Client: The target is a STAS domain-containing protein from Thermomonosporaceae: MGSVTPLILEPLAGRPGLKVAGEINVSNRTAWTGTLEQLARSEPEIHLEMSGLRMVDAGGAAAVAVTAQRLTPRGRVVLHDPPPALCRILDLLWPEAAGIEVTGR

The starting nanobody, numbered sequentially, is: QVKLEESGGGLVQAGGSLRLSCAASGRTSTIYRYGWFRQTPGKERELVAAITRYDGETHYADSVKGRFTISRDNAKSTVYLQMNSLKPEDTAVYYCAARGLNSKYAYWGPGTQVTVSS

Backbone model:
């Protein structure tokens, strides 16, 4: 039927964070931003498992950067297997801001 | 903690080639981007080439485009700089460096001298 790709956010087992799948876009920006804000209020280190994330716009990337800035210097956001486009956006628009780590195979 | 160590520097005639290697050890999975920098006495280090560990995207300084090629072998945690058509102005100490995403280059090798004679 429709070809809209939803955003799926599931809590990770055993560590603070989310499994993130689908697409991050303007239609789900509030949910994305709000969920990250809620985690940042209670957790110094947030893990985002993103192997299922197929698209992210600049607003979605900004939410990651803002969250990391709020956690620094004592905490950080760790991106697991993020889309390369997300990494490029973050690196280009927030150079040397720190607080984001990328890991993956 | 990441440790970097360069090899492959030396003396070469103009027009010649050298291949530099940089072996990374430690927590290498946290590296987002490798860079080769060079420095001549009295000048600031300049970025020569960079490669993203994660997806292999490259960048080159205009002065070396078409002559130098950066590559990496993630299985060996090693990054390479193939330098062709060398000119005397390429003479410098070459440093391997690494950084995480959205971070300054924090890890540096001790450097390897490249000298290009006419």
């Amino acid at each position: 039927m429709g070809s809209v790709t939803p955003l799926i956010l599931e809590p990770l087992a055993g560590r603070p964070g989310l499994k993130v799948a689908g697409e991050i876009n303007v239609s789900n920006r509030t949910a994305w931003t709000g969920t990250l804000e809620q985690l940042a209020r209670s957790e110094p280190e947030i893990h985002l498992e993103m192997s299922g994330l197929r698209m992210v716009d600049a607003g979605g990337a900004a939410a990651v950067a803002v969250t990391a800035q709020r956690l620094t210097p004592r905490g950080r956001v760790v991106l697991h297997d993020p889309p390369p486009a997300l990494c490029r956006i973050l690196d280009l628009l927030w150079p040397e801001a720190a607080g984001i780590e990328v890991t993956g195979r | 903690q990441v440790k970097l160590e360069e090899s492959g520097g030396g003396l070469v005639q103009a027009g010649g080639s050298l291949r530099l290697s940089c072996a990374a050890s430690g927590r290498t999975s946290t590296i987002y981007r490798y860079g080769w920098f060079r420095q001549t006495p009295g000048k600031e280090r300049e970025l020569v080439a960079a490669i993203t560990r994660y997806d292999g995207e490259t960048h080159y300084a205009d002065s070396v485009k078409g002559r130098f090629t950066i590559s990496r072998d993630n299985a060996k945690s090693t990054v390479y700089l193939q330098m062709n058509s060398l000119k005397p102005e390429d003479t410098a100490v070459y440093y391997c460096a690494a950084r995480g995403l959205n971070s300054k280059y924090a890890y540096w090798g001790p450097g390897t001298q490249v000298t290009v004679s006419s």

Consultant: Every structure and effect described here comes from computational prediction rather than measurement.

Client: What do S103G and K104A, written S103->G and K104->A, do in the binder's CDR3?

Consultant: S103 grazes target E96 and A98, and K104 rests against E96. Predicted affinity falls sharply, and no reliable pose emerges. The loop may need these side chains, but their effects cannot be separated here.

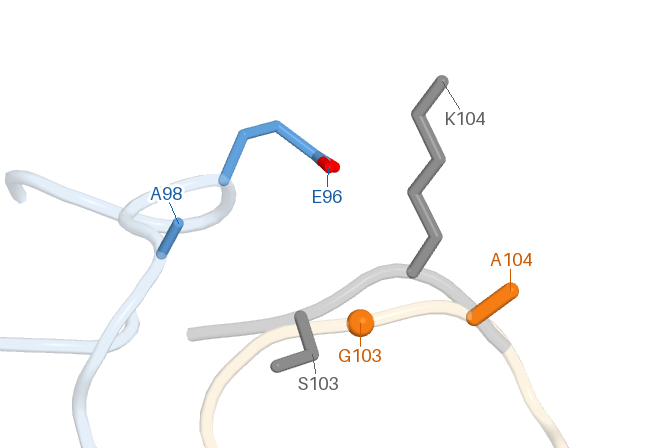
S103->G and K104->A near target E96 and A98, with old side chains gray, new ones orange and target residues blue. Each close-up shows one of several predicted models, with close polar atoms joined by dashes; only those that persist from model to model count as bonds in the text.

Client: And T30->I in CDR1?

Consultant: T30 only brushes target E101 and V102. The replacement is predicted to strengthen binding and enters the working design. I30 packs against E101, while binder S29 and R53 gain hydrogen bonds to E101 and the V102 backbone. The larger nonpolar side chain probably helps seat the binder along this strand.

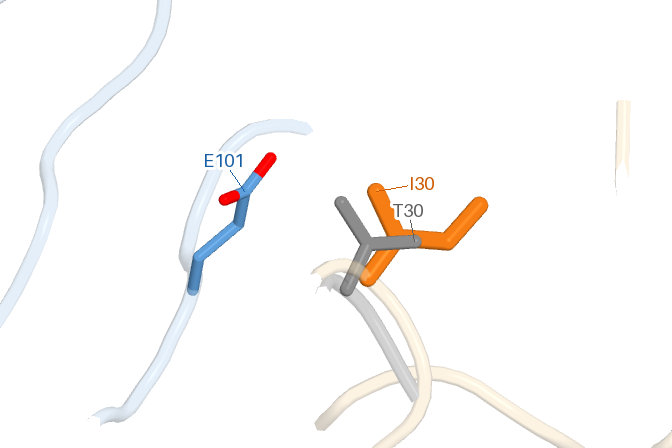
T30->I beside target E101, with the old binder laid onto the new pose.

Client: What about R27->K with S103->M?

Consultant: In CDR1, R27 forms a salt bridge with target E101 and lies near the like-charged R76. The backbone of S103 hydrogen-bonds to that of target P95. This design is a much poorer predicted binder, with no dependable pose. Lysine's shorter reach or methionine's bulk could be responsible.

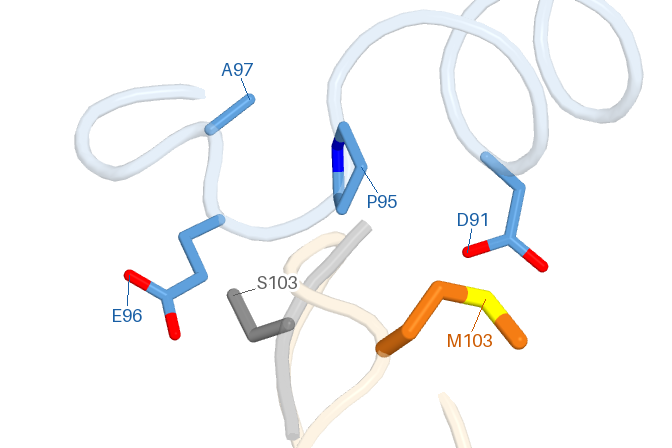
S103->M laid onto the earlier pose, near target D91, P95, E96 and A97.

Client: How does Y32->T with Y54->N fare?

Consultant: Y32 in CDR1 lies against target C87 and D91. Y54 in CDR2 covers D81, P82, C87 and V102 through R105, hydrogen-bonding to R105 and the P82 backbone. Predicted affinity falls steeply, leaving no trustworthy pose. Two small polar residues probably cannot cover what the rings do.

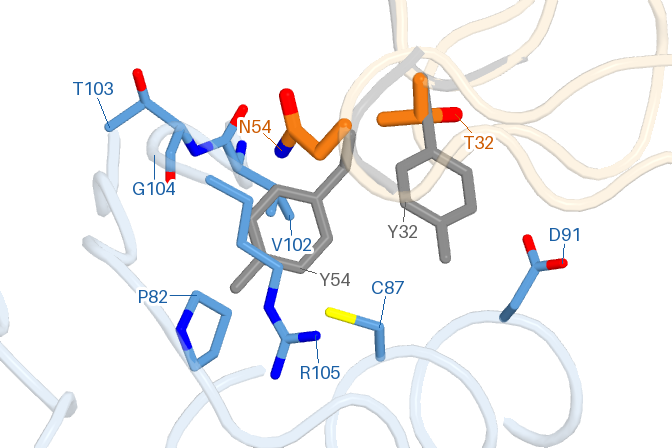
Y32->T and Y54->N laid onto the earlier pose, near target P82, C87, D91 and V102 through R105.

Client: What happens with K104->Y?

Consultant: K104 now only skims target P95 and E96. Tyrosine is predicted to weaken binding greatly, and the model finds no convincing pose. Such faint contacts do not explain so large an effect.

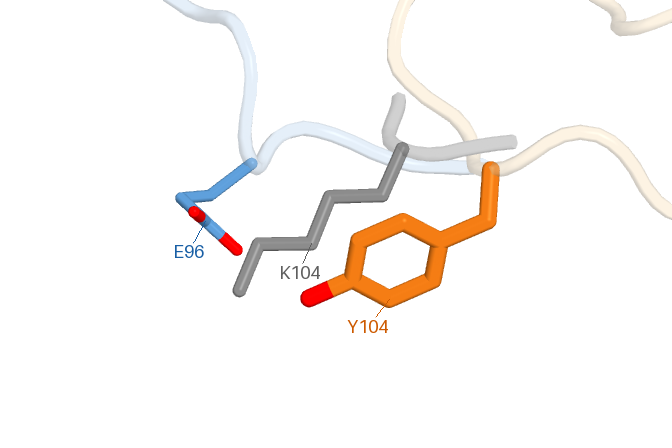
K104->Y beside target E96.

Client: And Y54->R with R99->K?

Consultant: Y54 covers its broad patch around target P82 and V102, and R99 in CDR3 makes a salt bridge with target D91. The pair gives a far poorer predicted binder without a reliable pose. Arginine may be unwelcome near target R105, or lysine may pair less well with D91.

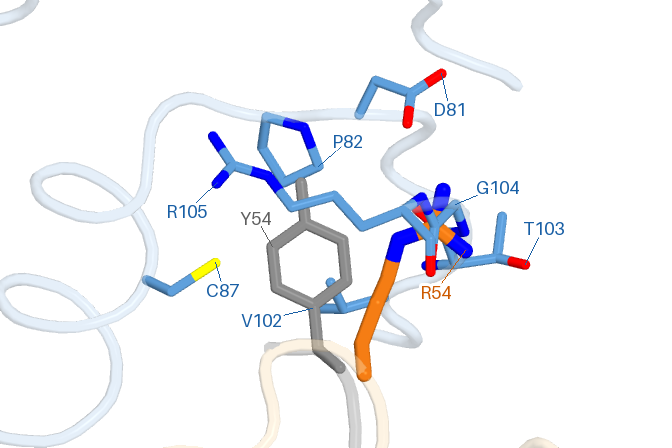
Y54->R laid onto the earlier pose, near target D81, P82, C87 and V102 through R105.

Client: What does K104->E do?

Consultant: It reverses a charge that lightly touches target P95 and E96. Predicted affinity falls, and the glutamate makes no lasting contact. Repulsion from E96 is plausible, but neutral tyrosine fares worse, so lysine may also support the loop's shape.

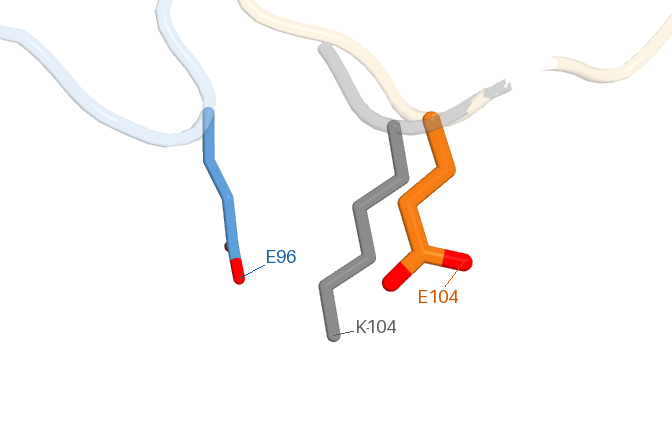
K104->E beside target E96.

Client: How about S29->T with N102->G?

Consultant: S29 in CDR1 hydrogen-bonds to target E101. N102 in CDR3 packs on target L90, D91, W94 and P95, with hydrogen bonds along the stretch from L90 to A97. Predicted affinity rises, and both join the working design. T29 keeps the E101 bond, while G102 uses its backbone to bond to D91 and E96. The asparagine side chain seems dispensable, though either replacement could supply the gain.

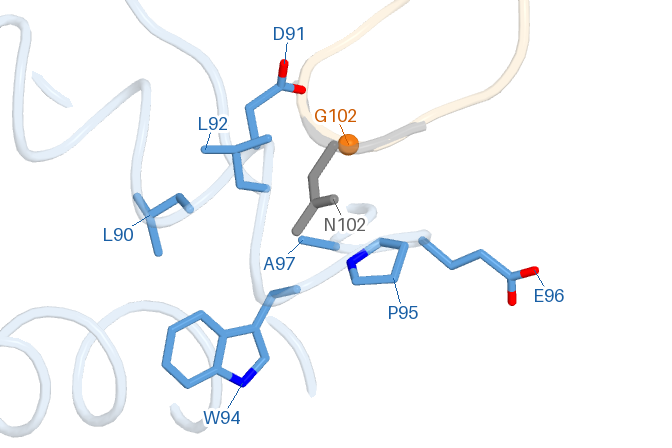
N102->G beside target L90 through L92 and W94 through A97.

Client: What about Y32->W?

Consultant: Y32 still sits against target C87 and D91. Tryptophan is predicted to weaken binding. It reaches additionally to L90, I100 and V102 and hydrogen-bonds to the I100 backbone, but the pose shifts and binder Y54 loses D81 and P82. That loss may outweigh the new contacts.

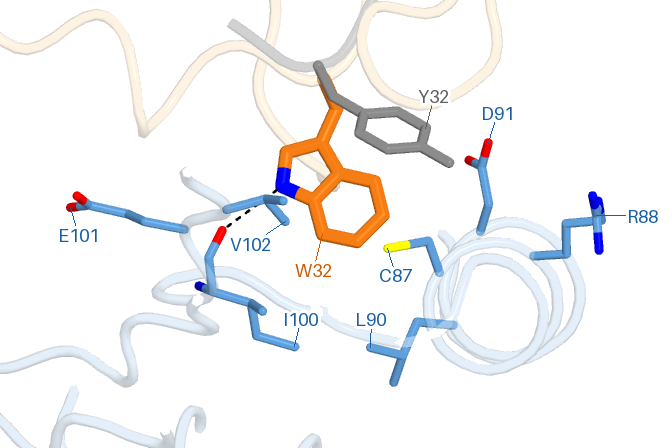
Y32->W among target C87, R88, L90, D91 and I100 through V102.

Client: And L101->K in CDR3?

Consultant: L101 packs against target C87, L90 and D91. Predicted affinity falls a long way, with no credible pose. In this setting, a charge probably substitutes badly for leucine's nonpolar packing.

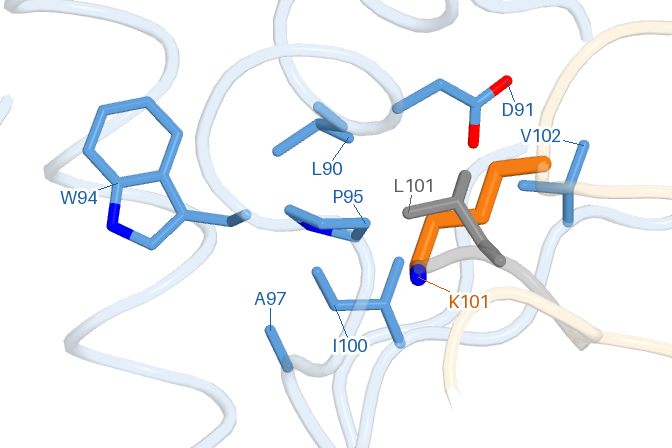
L101->K near target L90, D91, W94, P95, A97, I100 and V102.

Client: What comes of Y54->M?

Consultant: Y54 spans target D81, P82, P84, C87, V102, T103 and R105, and bonds to the P82 backbone. Methionine makes a much poorer predicted binder. It touches only V102 through G104, and binder D55 loses its salt bridge with target R88. A flexible chain apparently cannot stand in for the broad ring and its hydroxyl.

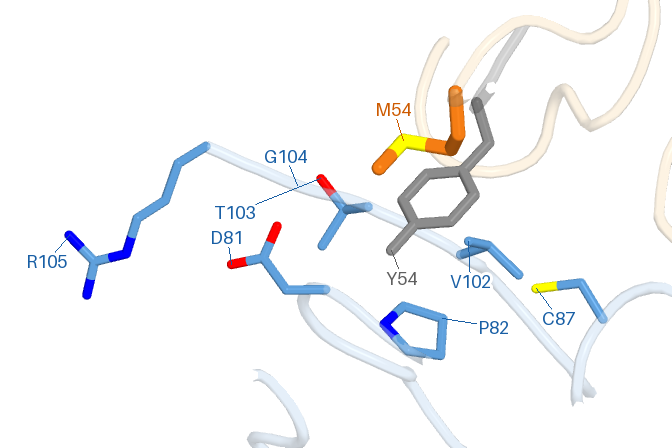
Y54->M near target D81, P82, C87 and V102 through R105.

Client: What if Y32->W and L101->K come together?

Consultant: Both old residues touch target C87 and D91, and L101 also touches L90. The combination is predicted to strengthen binding and becomes the working design, although each alone does the opposite. W32 packs on C87, L90, D91, I100 and V102 and bonds to the I100 backbone. K101 hydrogen-bonds to the backbones of L90, W94 and A97. Tryptophan probably takes over leucine's packing, freeing lysine to reach carbonyls at the helix end.

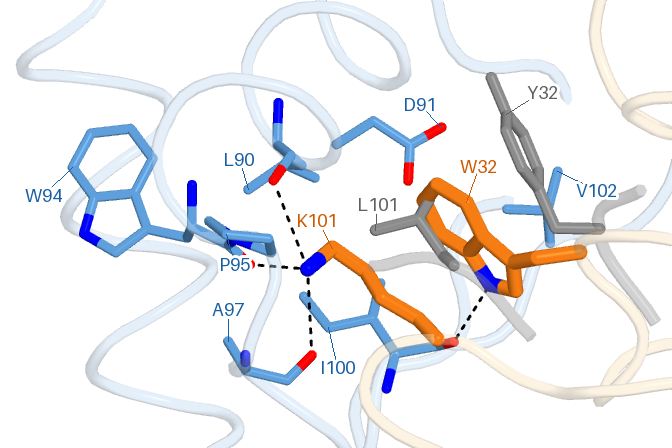
L101->K with Y32->W, near target L90, D91, W94, P95, A97, I100 and V102.

Client: How does R53->D in CDR2 fare?

Consultant: R53 hydrogen-bonds to the backbone of target V102. Predicted affinity falls. Aspartate holds no steady contact, and binder framework residue N74 lets go of target R105. The short acid presumably cannot replace a long hydrogen-bond donor.

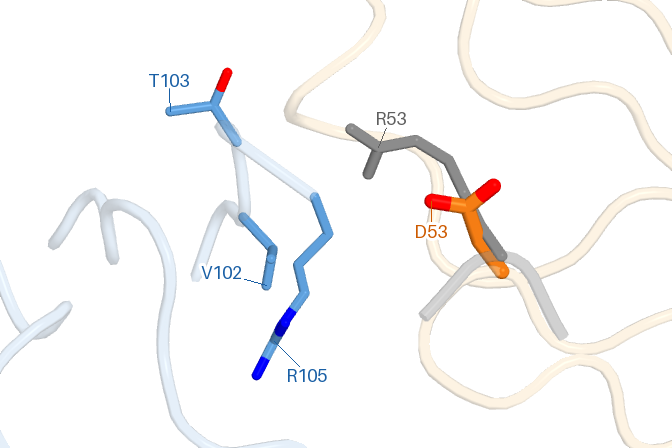
R53->D near target V102, T103 and R105.

Client: And R33->G with Y54->H?

Consultant: R33 in CDR1 now forms a salt bridge with target D91, while Y54 packs on C87, R88 and D91 and hydrogen-bonds to D91. These replacements are predicted to weaken binding severely. G33 has no stable contact, and H54 merely packs on P84 and C87. Losing two polar links to D91 is a likely cause, even though binder R99 regains its salt bridge there.

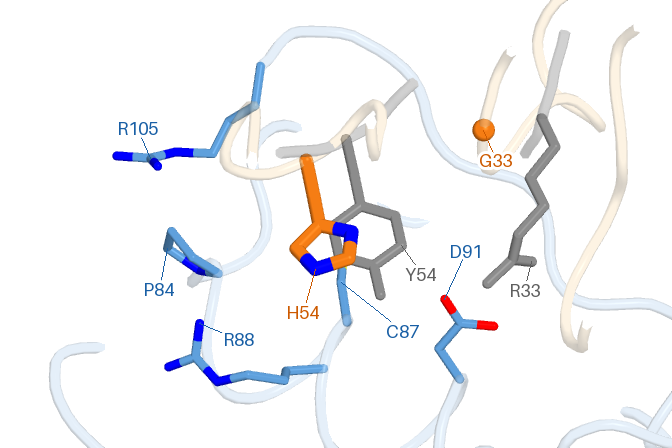
R33->G and Y54->H near target P84, C87, R88, D91 and R105.

Client: What about R33->H?

Consultant: This replaces the arginine paired with target D91. The result is a better predicted binder, so the working design takes it. H33 hydrogen-bonds to D91, while binder R27 loses its salt bridge with target E45. A compact polar partner may fit better here, though the contacts do not clearly explain the gain.

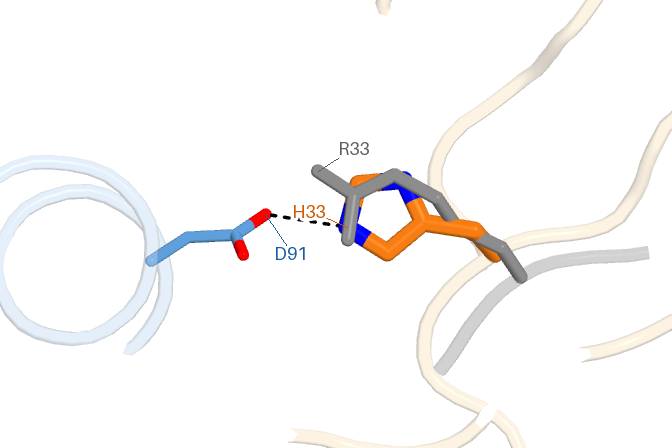
R33->H beside target D91.

Client: What do I30->T and R53->Q do?

Consultant: I30 packs on target E101, and R53 bonds to the V102 backbone. Predicted affinity falls. T30 still touches E101, but Q53 has no steady partner. Either could contribute, since earlier designs favor both isoleucine at 30 and arginine at 53.

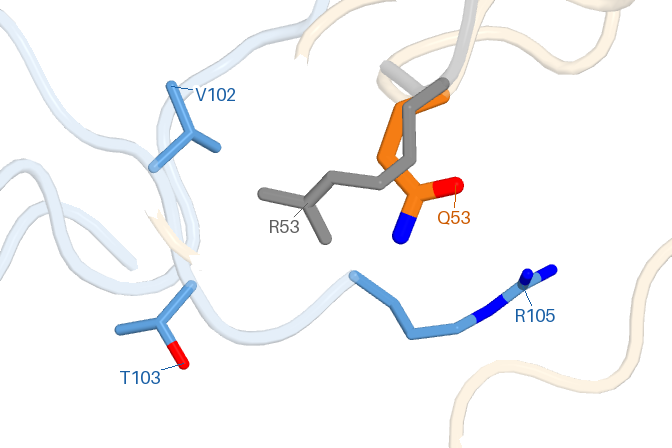
R53->Q near target V102, T103 and R105.

Client: And W32->Y with K101->L?

Consultant: W32 covers target C87, L90, D91, I100 and V102, and K101 bonds to the backbones of L90, W94 and A97. Restoring the starting residues gives a far poorer predicted binder. Y32 keeps the I100 backbone bond but packs only on V102, and L101 packs on L90, D91 and A97 without lysine's hydrogen bonds. The narrower coverage and missing bonds probably account for it.

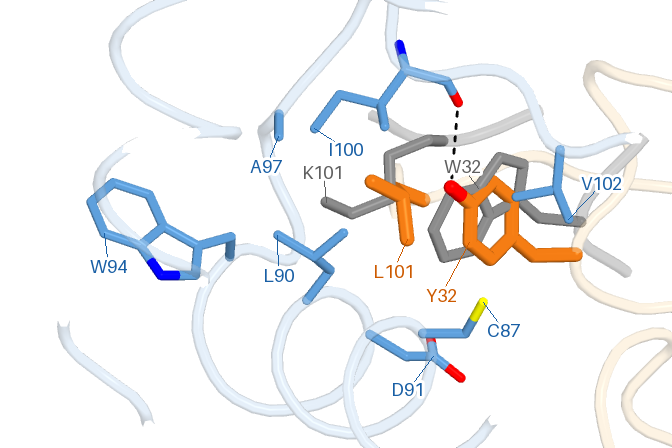
W32->Y and K101->L near target C87, L90, D91, W94, A97, I100 and V102.

Client: Which design comes out best overall?

Consultant: The one carrying S29->T, T30->I, Y32->W, R33->H, L101->K and N102->G. Its predicted affinity is far above the start's, and its interface is modelled with confidence: QVKLEESGGGLVQAGGSLRLSCAASGRTTIIWHYGWFRQTPGKERELVAAITRYDGETHYADSVKGRFTISRDNAKSTVYLQMNSLKPEDTAVYYCAARGKGSKYAYWGPGTQVTVSS

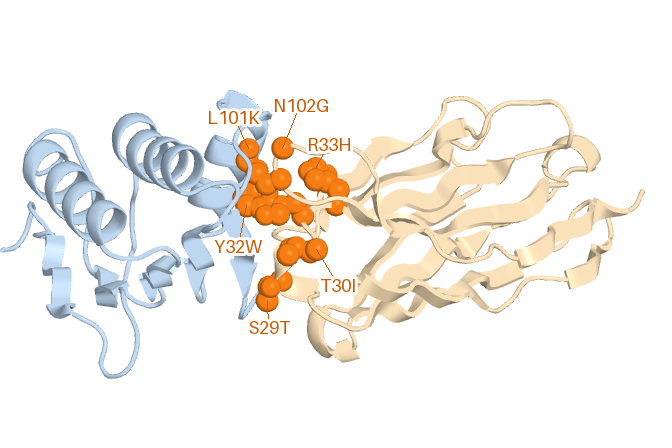
The final complex, with the target pale blue, the binder pale orange and side chains that differ from the start as orange spheres.

Client: So what does this target want from a binder?

Consultant: The predictions favor tryptophan at binder position 32, between the target's C87 to D91 helix and its I100 to V102 strand, together with lysine at 101 bonding to the backbone at the helix end. Target D91 suits hydrogen-bond partners, here H33 and Y54, and target R88 pairs with binder D55. Along the strand, the favored design offers nonpolar I30 and the polar groups of R27 and T29 to E101, and the long donor R53 to the V102 backbone. Glycine suffices at binder position 102, where the backbone makes the contact.

They disfavor replacing binder Y54, shortening R53, or changing K104 despite its faint contacts. Above all, positions 32 and 101 should be judged as a pair, because introducing tryptophan or lysine alone lowers predicted affinity.